An antibody Fv against a translation elongation factor-like protein

The surface that the antibody covered was a patch of beta strands and adjoining loops, mixing exposed hydrophobic side chains with charged and polar ones. It belonged to a translation elongation factor-like protein from a Marinimicrobia bacterium, and the sequence used may be just one domain of that protein. All the structures and binding effects I will describe were predicted by computation, and none was measured.

The target sequence: MKEEEIGYVSNFMGNISVVIIEMTSGTLETGDTVHFKGRTTDFSETVSSMQIDHESVDKVKKNDSLGLKVKNKVRKRDKVYKVVD

The starting antibody: VH: EVQLQESGPSLVKPSQTLSLTCSVTGDSDSKDYISWIRKFPGNKLEYMGYIAYDGSTFYHPSLKSRISITRDTSKNQHYLQLSSVTTEDTATYYCANWQLLYWGEGTLVTVSA VL: DIVLTQSPATLSVTPGDSVSLSCRASQSILVFLHWYQQKSHESPRLLIKYVSVLVSGIPSRFSGSGSGTDFTLSINSVETEDFGMYFCQQTYQKLRTFGGGTKLEIK

Numbering runs sequentially along each chain, without an antibody scheme. Antibody residues carry VH or VL, and the others belong to the target. Each candidate was built from the best design so far, the incumbent, and compared with it.

Under VL V31H + K49L, predicted binding was severely impaired. VL Val31, in CDR-L1, had rested against Asn11 and Met13. VL Lys49, a framework residue, had formed a salt bridge with Glu22 and hydrogen bonds to Ser65 and the Asn63 backbone. Leucine could supply none of those bonds, and histidine may have been too bulky. The candidate could not be placed reliably on the target, so these explanations were inferences.

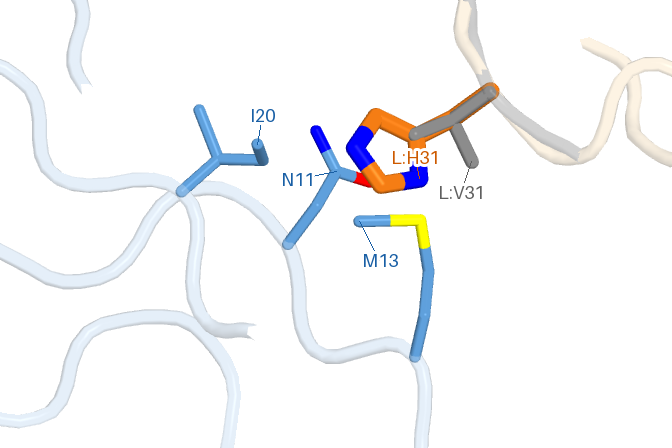
VL V31H, laid onto the earlier pose near Asn11, Met13 and Ile20, with the old side chain gray, the new one orange and target residues blue. In every panel, a dashed line is a polar contact in that particular model; the discussion ignores those that don't recur across predictions.

VH Y33F + VL K94N was predicted to be a far poorer binder than the incumbent. VH Tyr33, in CDR-H1, had lain against Glu55 and hydrogen-bonded to the Ser56 backbone, while VL Lys94 only grazed His54 and Glu55. No dependable pose emerged. Losing the tyrosine hydroxyl was a plausible cause, as was losing a positive charge near Glu55.

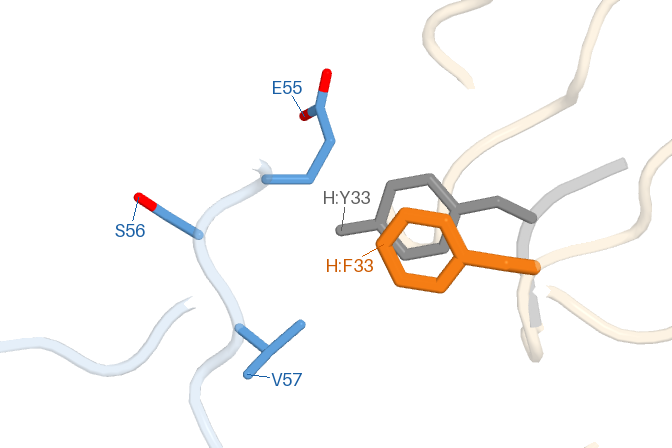
VH Y33F beside Glu55, Ser56 and Val57.

Following VL V53R + T91K + Q93T, the modelled complex was much less stable. VL Val53 had touched Glu22, VL Thr91 had hydrogen-bonded to Asp53 and through its backbone to His54, and VL Gln93 had merely brushed His54. Positive charges near two acids might look attractive, but long side chains need room. The pose became uncertain, perhaps through crowding.

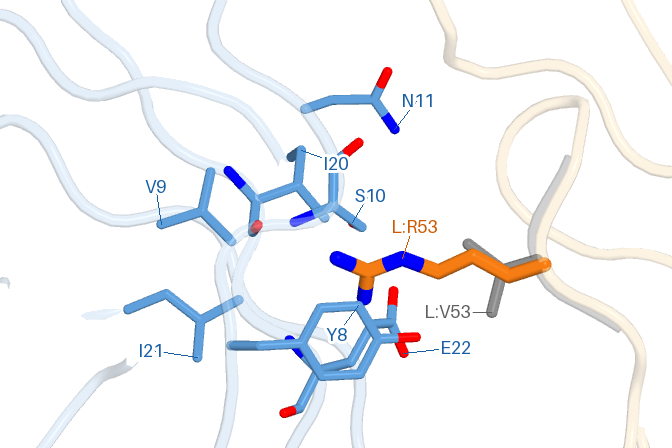
VL V53R, laid onto the earlier pose near Tyr8, Ser10, Asn11, Ile20 and Glu22.

Applied to the incumbent, VH D27Y + Y33H + VL Y50P strongly disfavored predicted binding and left no trustworthy pose. VL Tyr50, in CDR-L2, had covered Ile20 and Ser65 while hydrogen-bonding to Asp53, a combination beyond proline. The candidate also gave up VH Tyr33 at Glu55 and Ser56, and VH Asp27 at the edge of Lys61, so the cause could have lain in either chain.

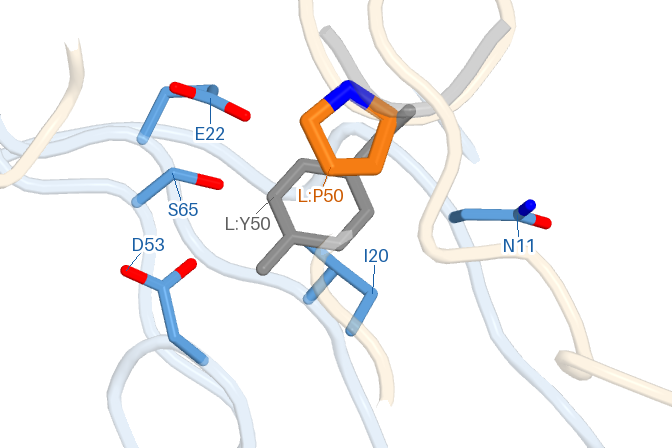
VL Y50P among Asn11, Ile20, Glu22, Asp53 and Ser65.

Per the model, binding after VH Y50L + VL L30K moved downward. VH Tyr50, in CDR-H2, had leaned on Glu55 and hydrogen-bonded to it, and VL Leu30 had nestled against Met13. The substitutions took a hydroxyl away from an acid and put a charge beside a greasy side chain. Either could have mattered, though the new placement was too uncertain to say.

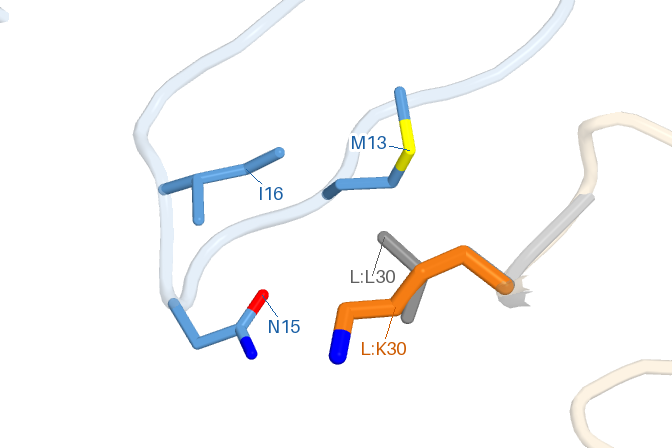
VL L30K near Met13, Asn15 and Ile16.

Predicted binding under VH Y33L + VL F32I was greatly weakened. VH Tyr33 had met Glu55 and Ser56, and VL Phe32 had lain against Met13. Both replacements were hydrophobic, yet no reliable pose remained, suggesting that a branched side chain could not stand in for a flat ring at one or both sites.

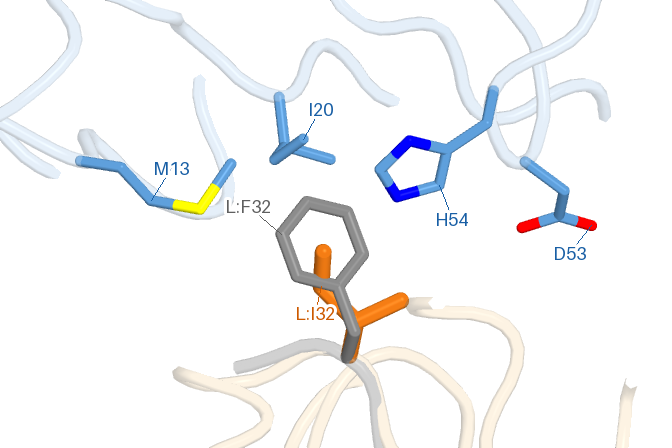
VL F32I near Met13, Ile20, Asp53 and His54.

VL F32Y + V53T + T91S was expected to be a better binder, and it became the incumbent. VL Tyr32 stayed against Met13, VL Thr53 stayed against Glu22, and VL Ser91 kept the hydrogen bonds to Asp53 and His54, with less close contact at Asp53. Elsewhere, VH Gln99 gained a hydrogen bond to the Ser65 backbone, and VL Arg96 traded its backbone bond to Asp53 for a salt bridge, while VH Asp29 lost its bridge to Lys61. Modest changes in shape may have let the interface settle, though no single substitution could take the credit.

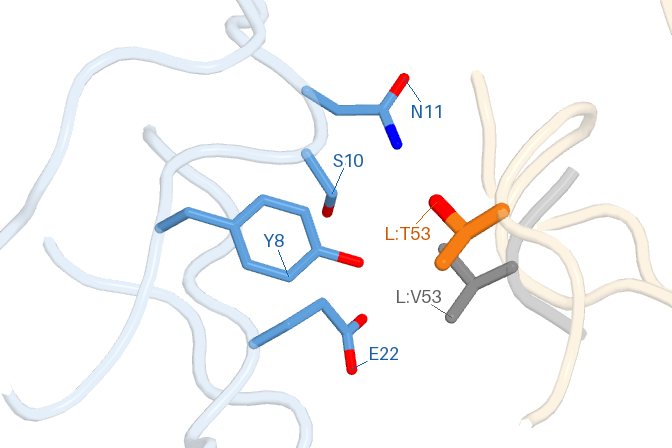
VL V53T near Tyr8, Ser10, Asn11 and Glu22.

With VL V31Y + K49S, the complex was predicted to be far less stable, and its pose was unresolved. Serine was too short and lacked the charge to reproduce the reach of VL Lys49 to Glu22 and Ser65. Tyrosine put a large ring where VL Val31 had fitted against Asn11 and Met13. Because the same two positions had changed in the first candidate, their effects remained entangled.

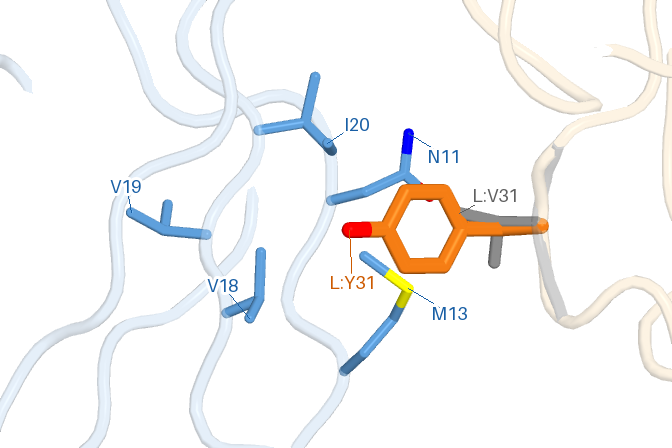
VL V31Y, laid onto the earlier pose near Asn11, Met13, Val18 and Ile20.

Introducing VL Y32K + Y50H + Y92F heavily disfavored modelled binding. VL Tyr32 had covered Met13. VL Tyr50 had spanned Ile20, Ser65 and Asp53, with a backbone bond to Asn11. VL Tyr92 had bonded to His54 through its backbone, which phenylalanine could in principle also do. I would therefore suspect the charge beside Met13 or the shorter ring over Ile20, but there was no credible pose to check.

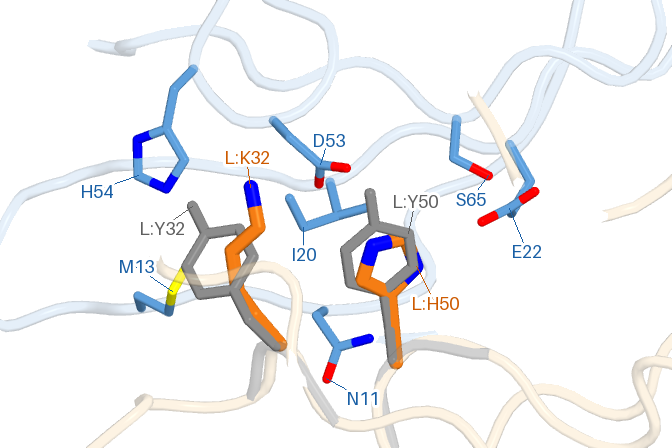
VL Y50H and Y32K, laid onto the earlier pose near Asn11, Met13, Ile20, Asp53, His54 and Ser65.

After VH Y102R + VL Y50L, computed binding moved sharply downward, and the placement was again doubtful. VH Tyr102, in CDR-H3, had only skimmed Asn63, so the loss of VL Tyr50 seemed the likelier cause. Leucine could offer hydrophobic surface to Ile20, but no hydroxyl to Asp53.

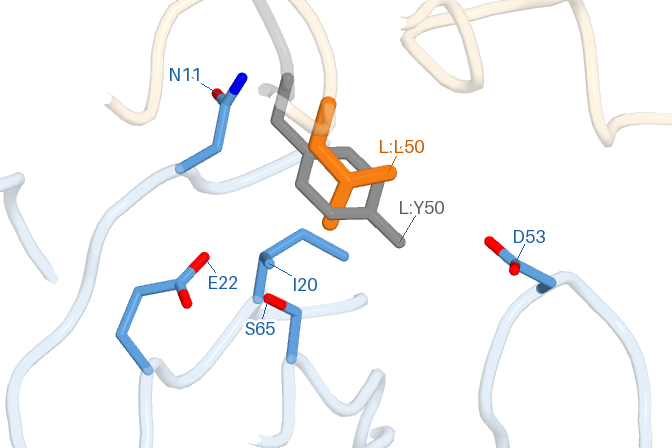
VL Y50L among Asn11, Ile20, Glu22, Asp53 and Ser65.

Under VH D32Q + VL Y92N, predicted binding improved, and both substitutions were carried forward. VH Asp32 had formed a salt bridge with Lys61, whereas the glutamine made no lasting contact. In CDR-L3, VL Asn92 hydrogen-bonded to His54, replacing the tyrosine's backbone bond. VL Tyr32 gained contact with Asp53 and His54, and VL Ser91 with Asp53, though VL Ser91 and VL Lys94 lost contacts with His54, and VH Tyr50 loosened against Glu55. A closer fit around Asp53 may have outweighed those losses.

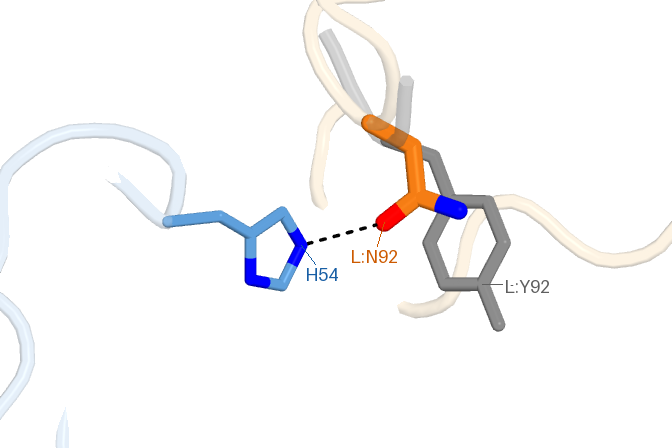
VL Y92N beside His54.

VH A52L + VL L95P was predicted to bind better than the incumbent and took its place. VH Ala52, in CDR-H2, had made no steady contact, but leucine reached Glu55, whose carbon stem offers nonpolar surface despite its charged tip. VH Tyr50 closed back onto Glu55 and VH Tyr53 met Asp58, while VL Arg96 lost its salt bridge to Asp53. VL position 95 had no steady contact before or after, so any benefit from proline presumably came through loop shape.

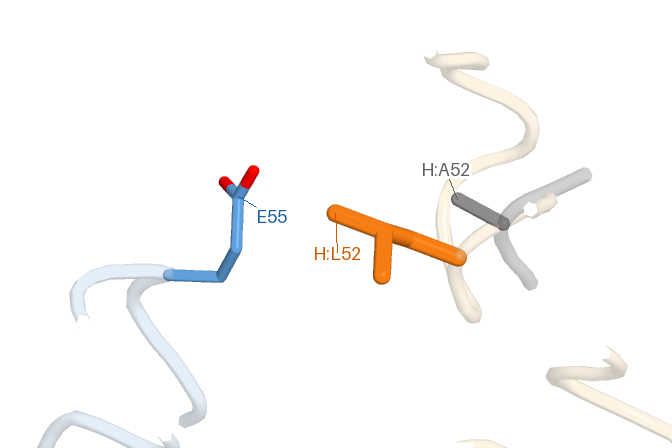
VH A52L beside Glu55.

Following VH Q99K + VL V31H + T53Q, the predicted complex was much less stable, and the antibody shifted on the target. In CDR-H3, VH Gln99 had touched Ile52 and bonded to the Ser65 backbone, whereas lysine paired with Asp64. VL His31 met Ile20 instead of Asn11 and Met13, and VL Gln53 hydrogen-bonded to Glu22, which threonine had simply touched. Meanwhile VL Tyr32 left Met13, VL Lys49 lost its bridge to Glu22, and VH Asp29 left Lys61. The new polar bonds apparently could not repay the disruption.

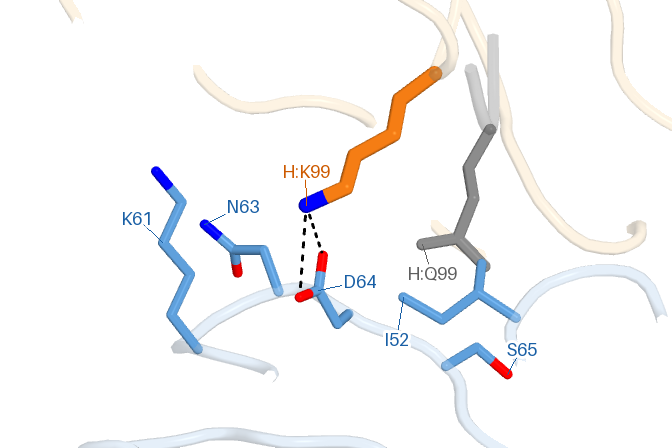
VH Q99K near Ile52, Lys61, Asn63, Asp64 and Ser65.

Applied to the incumbent, VH W98G + VL N92F favored predicted binding, and both were kept. VH Trp98 had pressed against Ile52 and Glu55, and glycine made no steady contact. However, VH Tyr33 now reached Ile52, and VH Tyr53 left Asp58 to lie along Lys61 and hydrogen-bond to Asp64. VL Phe92 rested against His54 in place of the asparagine's hydrogen bond. Contacts of VH Asp29 with Lys61 and VL Tyr32 with Asp53 lapsed. Removing the bulky indole may have let VH reseat, although the new phenyl ring could equally have driven the gain.

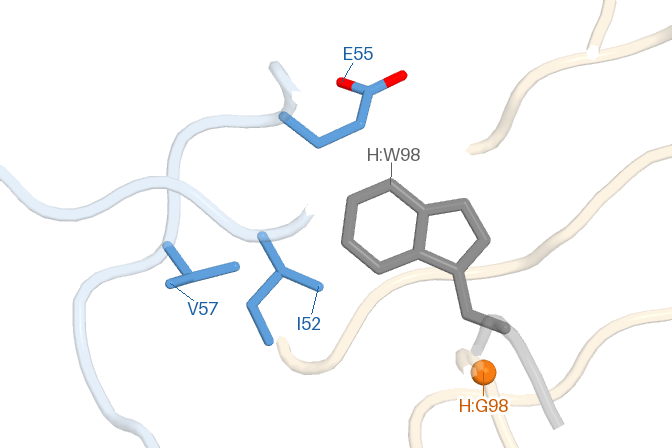
VH W98G near Ile52, Glu55 and Val57.

Per the model, VH Y50F + L52I + VL F92T sent binding steeply downward. VH Phe50 and VH Ile52 both still touched Glu55, but the hydrogen bond from VH Tyr50 was gone. VL Thr92 exchanged the ring contact with His54 for a backbone bond. VH Tyr53 abandoned Lys61 and Asp64 for Val57, and VH Gln99 lost a hydrogen bond to Asp53. As with the earlier leucine at VH position 50, the missing hydroxyl was a reasonable suspect, though never tested alone.

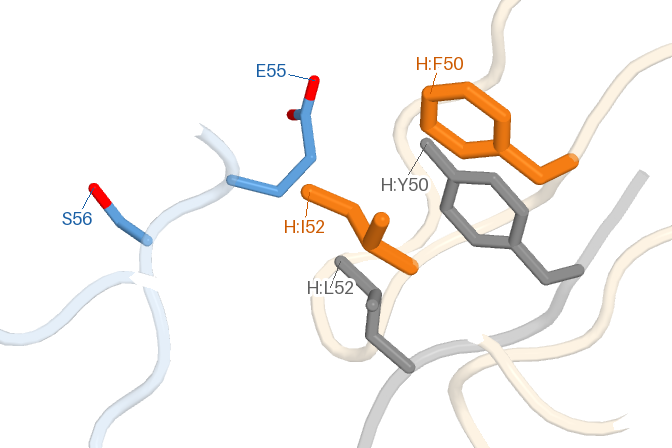
VH Y50F and L52I near Glu55 and Ser56.

Modelled binding under VH D27E + VL Y32H + R96N was badly impaired, with no convincing pose. VH Asp27 had formed a salt bridge with Lys61, VL Tyr32 had spread across Met13, Ile20 and His54, and VL Arg96 had lightly touched Ile52, Asp53 and Glu55. Glutamate kept the charge, so likelier explanations were the smaller, more polar ring at Met13 or the loss of a cation near the acidic loop.

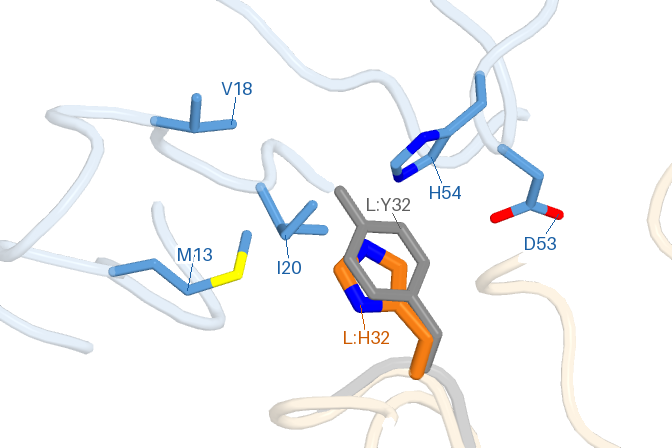
VL Y32H, laid onto the earlier pose near Met13, Val18, Ile20, Asp53 and His54.

VH L101T + VL Y50V was computed to be a much poorer binder than the incumbent, and its placement was unreliable. VH Leu101 had rested on Asn63, and threonine shortened that reach. Valine, like the other replacements for VL Tyr50, probably could not both cover Ile20 and Ser65 and bond to Asp53.

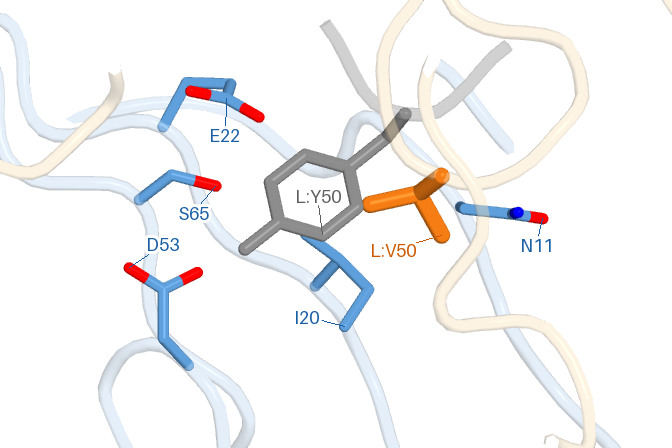
VL Y50V among Asn11, Ile20, Glu22, Asp53 and Ser65.

The best design overall therefore carried VH D32Q + A52L + W98G and VL F32Y + V53T + T91S + Y92F + L95P. It was predicted to bind far better than the start, with a confidently modelled interface.

Its sequence: VH: EVQLQESGPSLVKPSQTLSLTCSVTGDSDSKQYISWIRKFPGNKLEYMGYILYDGSTFYHPSLKSRISITRDTSKNQHYLQLSSVTTEDTATYYCANGQLLYWGEGTLVTVSA VL: DIVLTQSPATLSVTPGDSVSLSCRASQSILVYLHWYQQKSHESPRLLIKYVSTLVSGIPSRFSGSGSGTDFTLSINSVETEDFGMYFCQQSFQKPRTFGGGTKLEIK

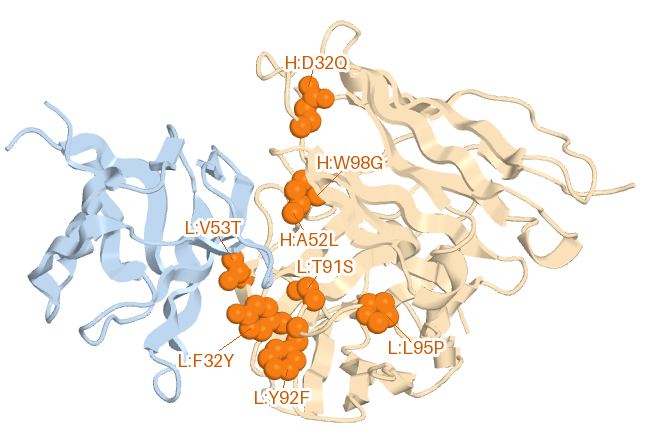
The final complex, with the target pale blue, the antibody pale orange and side chains that differ from the start as orange spheres.

So what did this target want? Substitutions always came in groups, so these preferences were inferred. Over Met13 and Ile20, the predictions favored a compact hydrophobic cover of VL Leu30, VL Val31 and a six-membered ring at VL position 32, with tyrosine in the best design. They favored VL Tyr50 reaching across to Asp53, the small hydroxyl-bearing VL Ser91 at Asp53, and VL Lys49 with VL Thr53 at Glu22.

Around Ile52, His54 and Glu55, they favored VH Tyr33, the hydroxyl of VH Tyr50, VH Leu52 and VL Phe92, with VL Lys94 pairing with Glu55 and room left at VH position 98. VH Gln99 linked Asp53 and Ser65, VH Tyr53 linked Lys61 and Asp64, VH Asp27 and VH Asp29 paired with Lys61, and VH Leu101 and VH Tyr102 met Asn63.

The predictions disfavored candidates that put charge or misplaced bulk beside Met13, crowded long side chains toward Glu22 or Asp53, or replaced VL Lys49, VH Tyr33 or either chain's Tyr50. On this surface, they favored a close fit over simply adding opposite charges.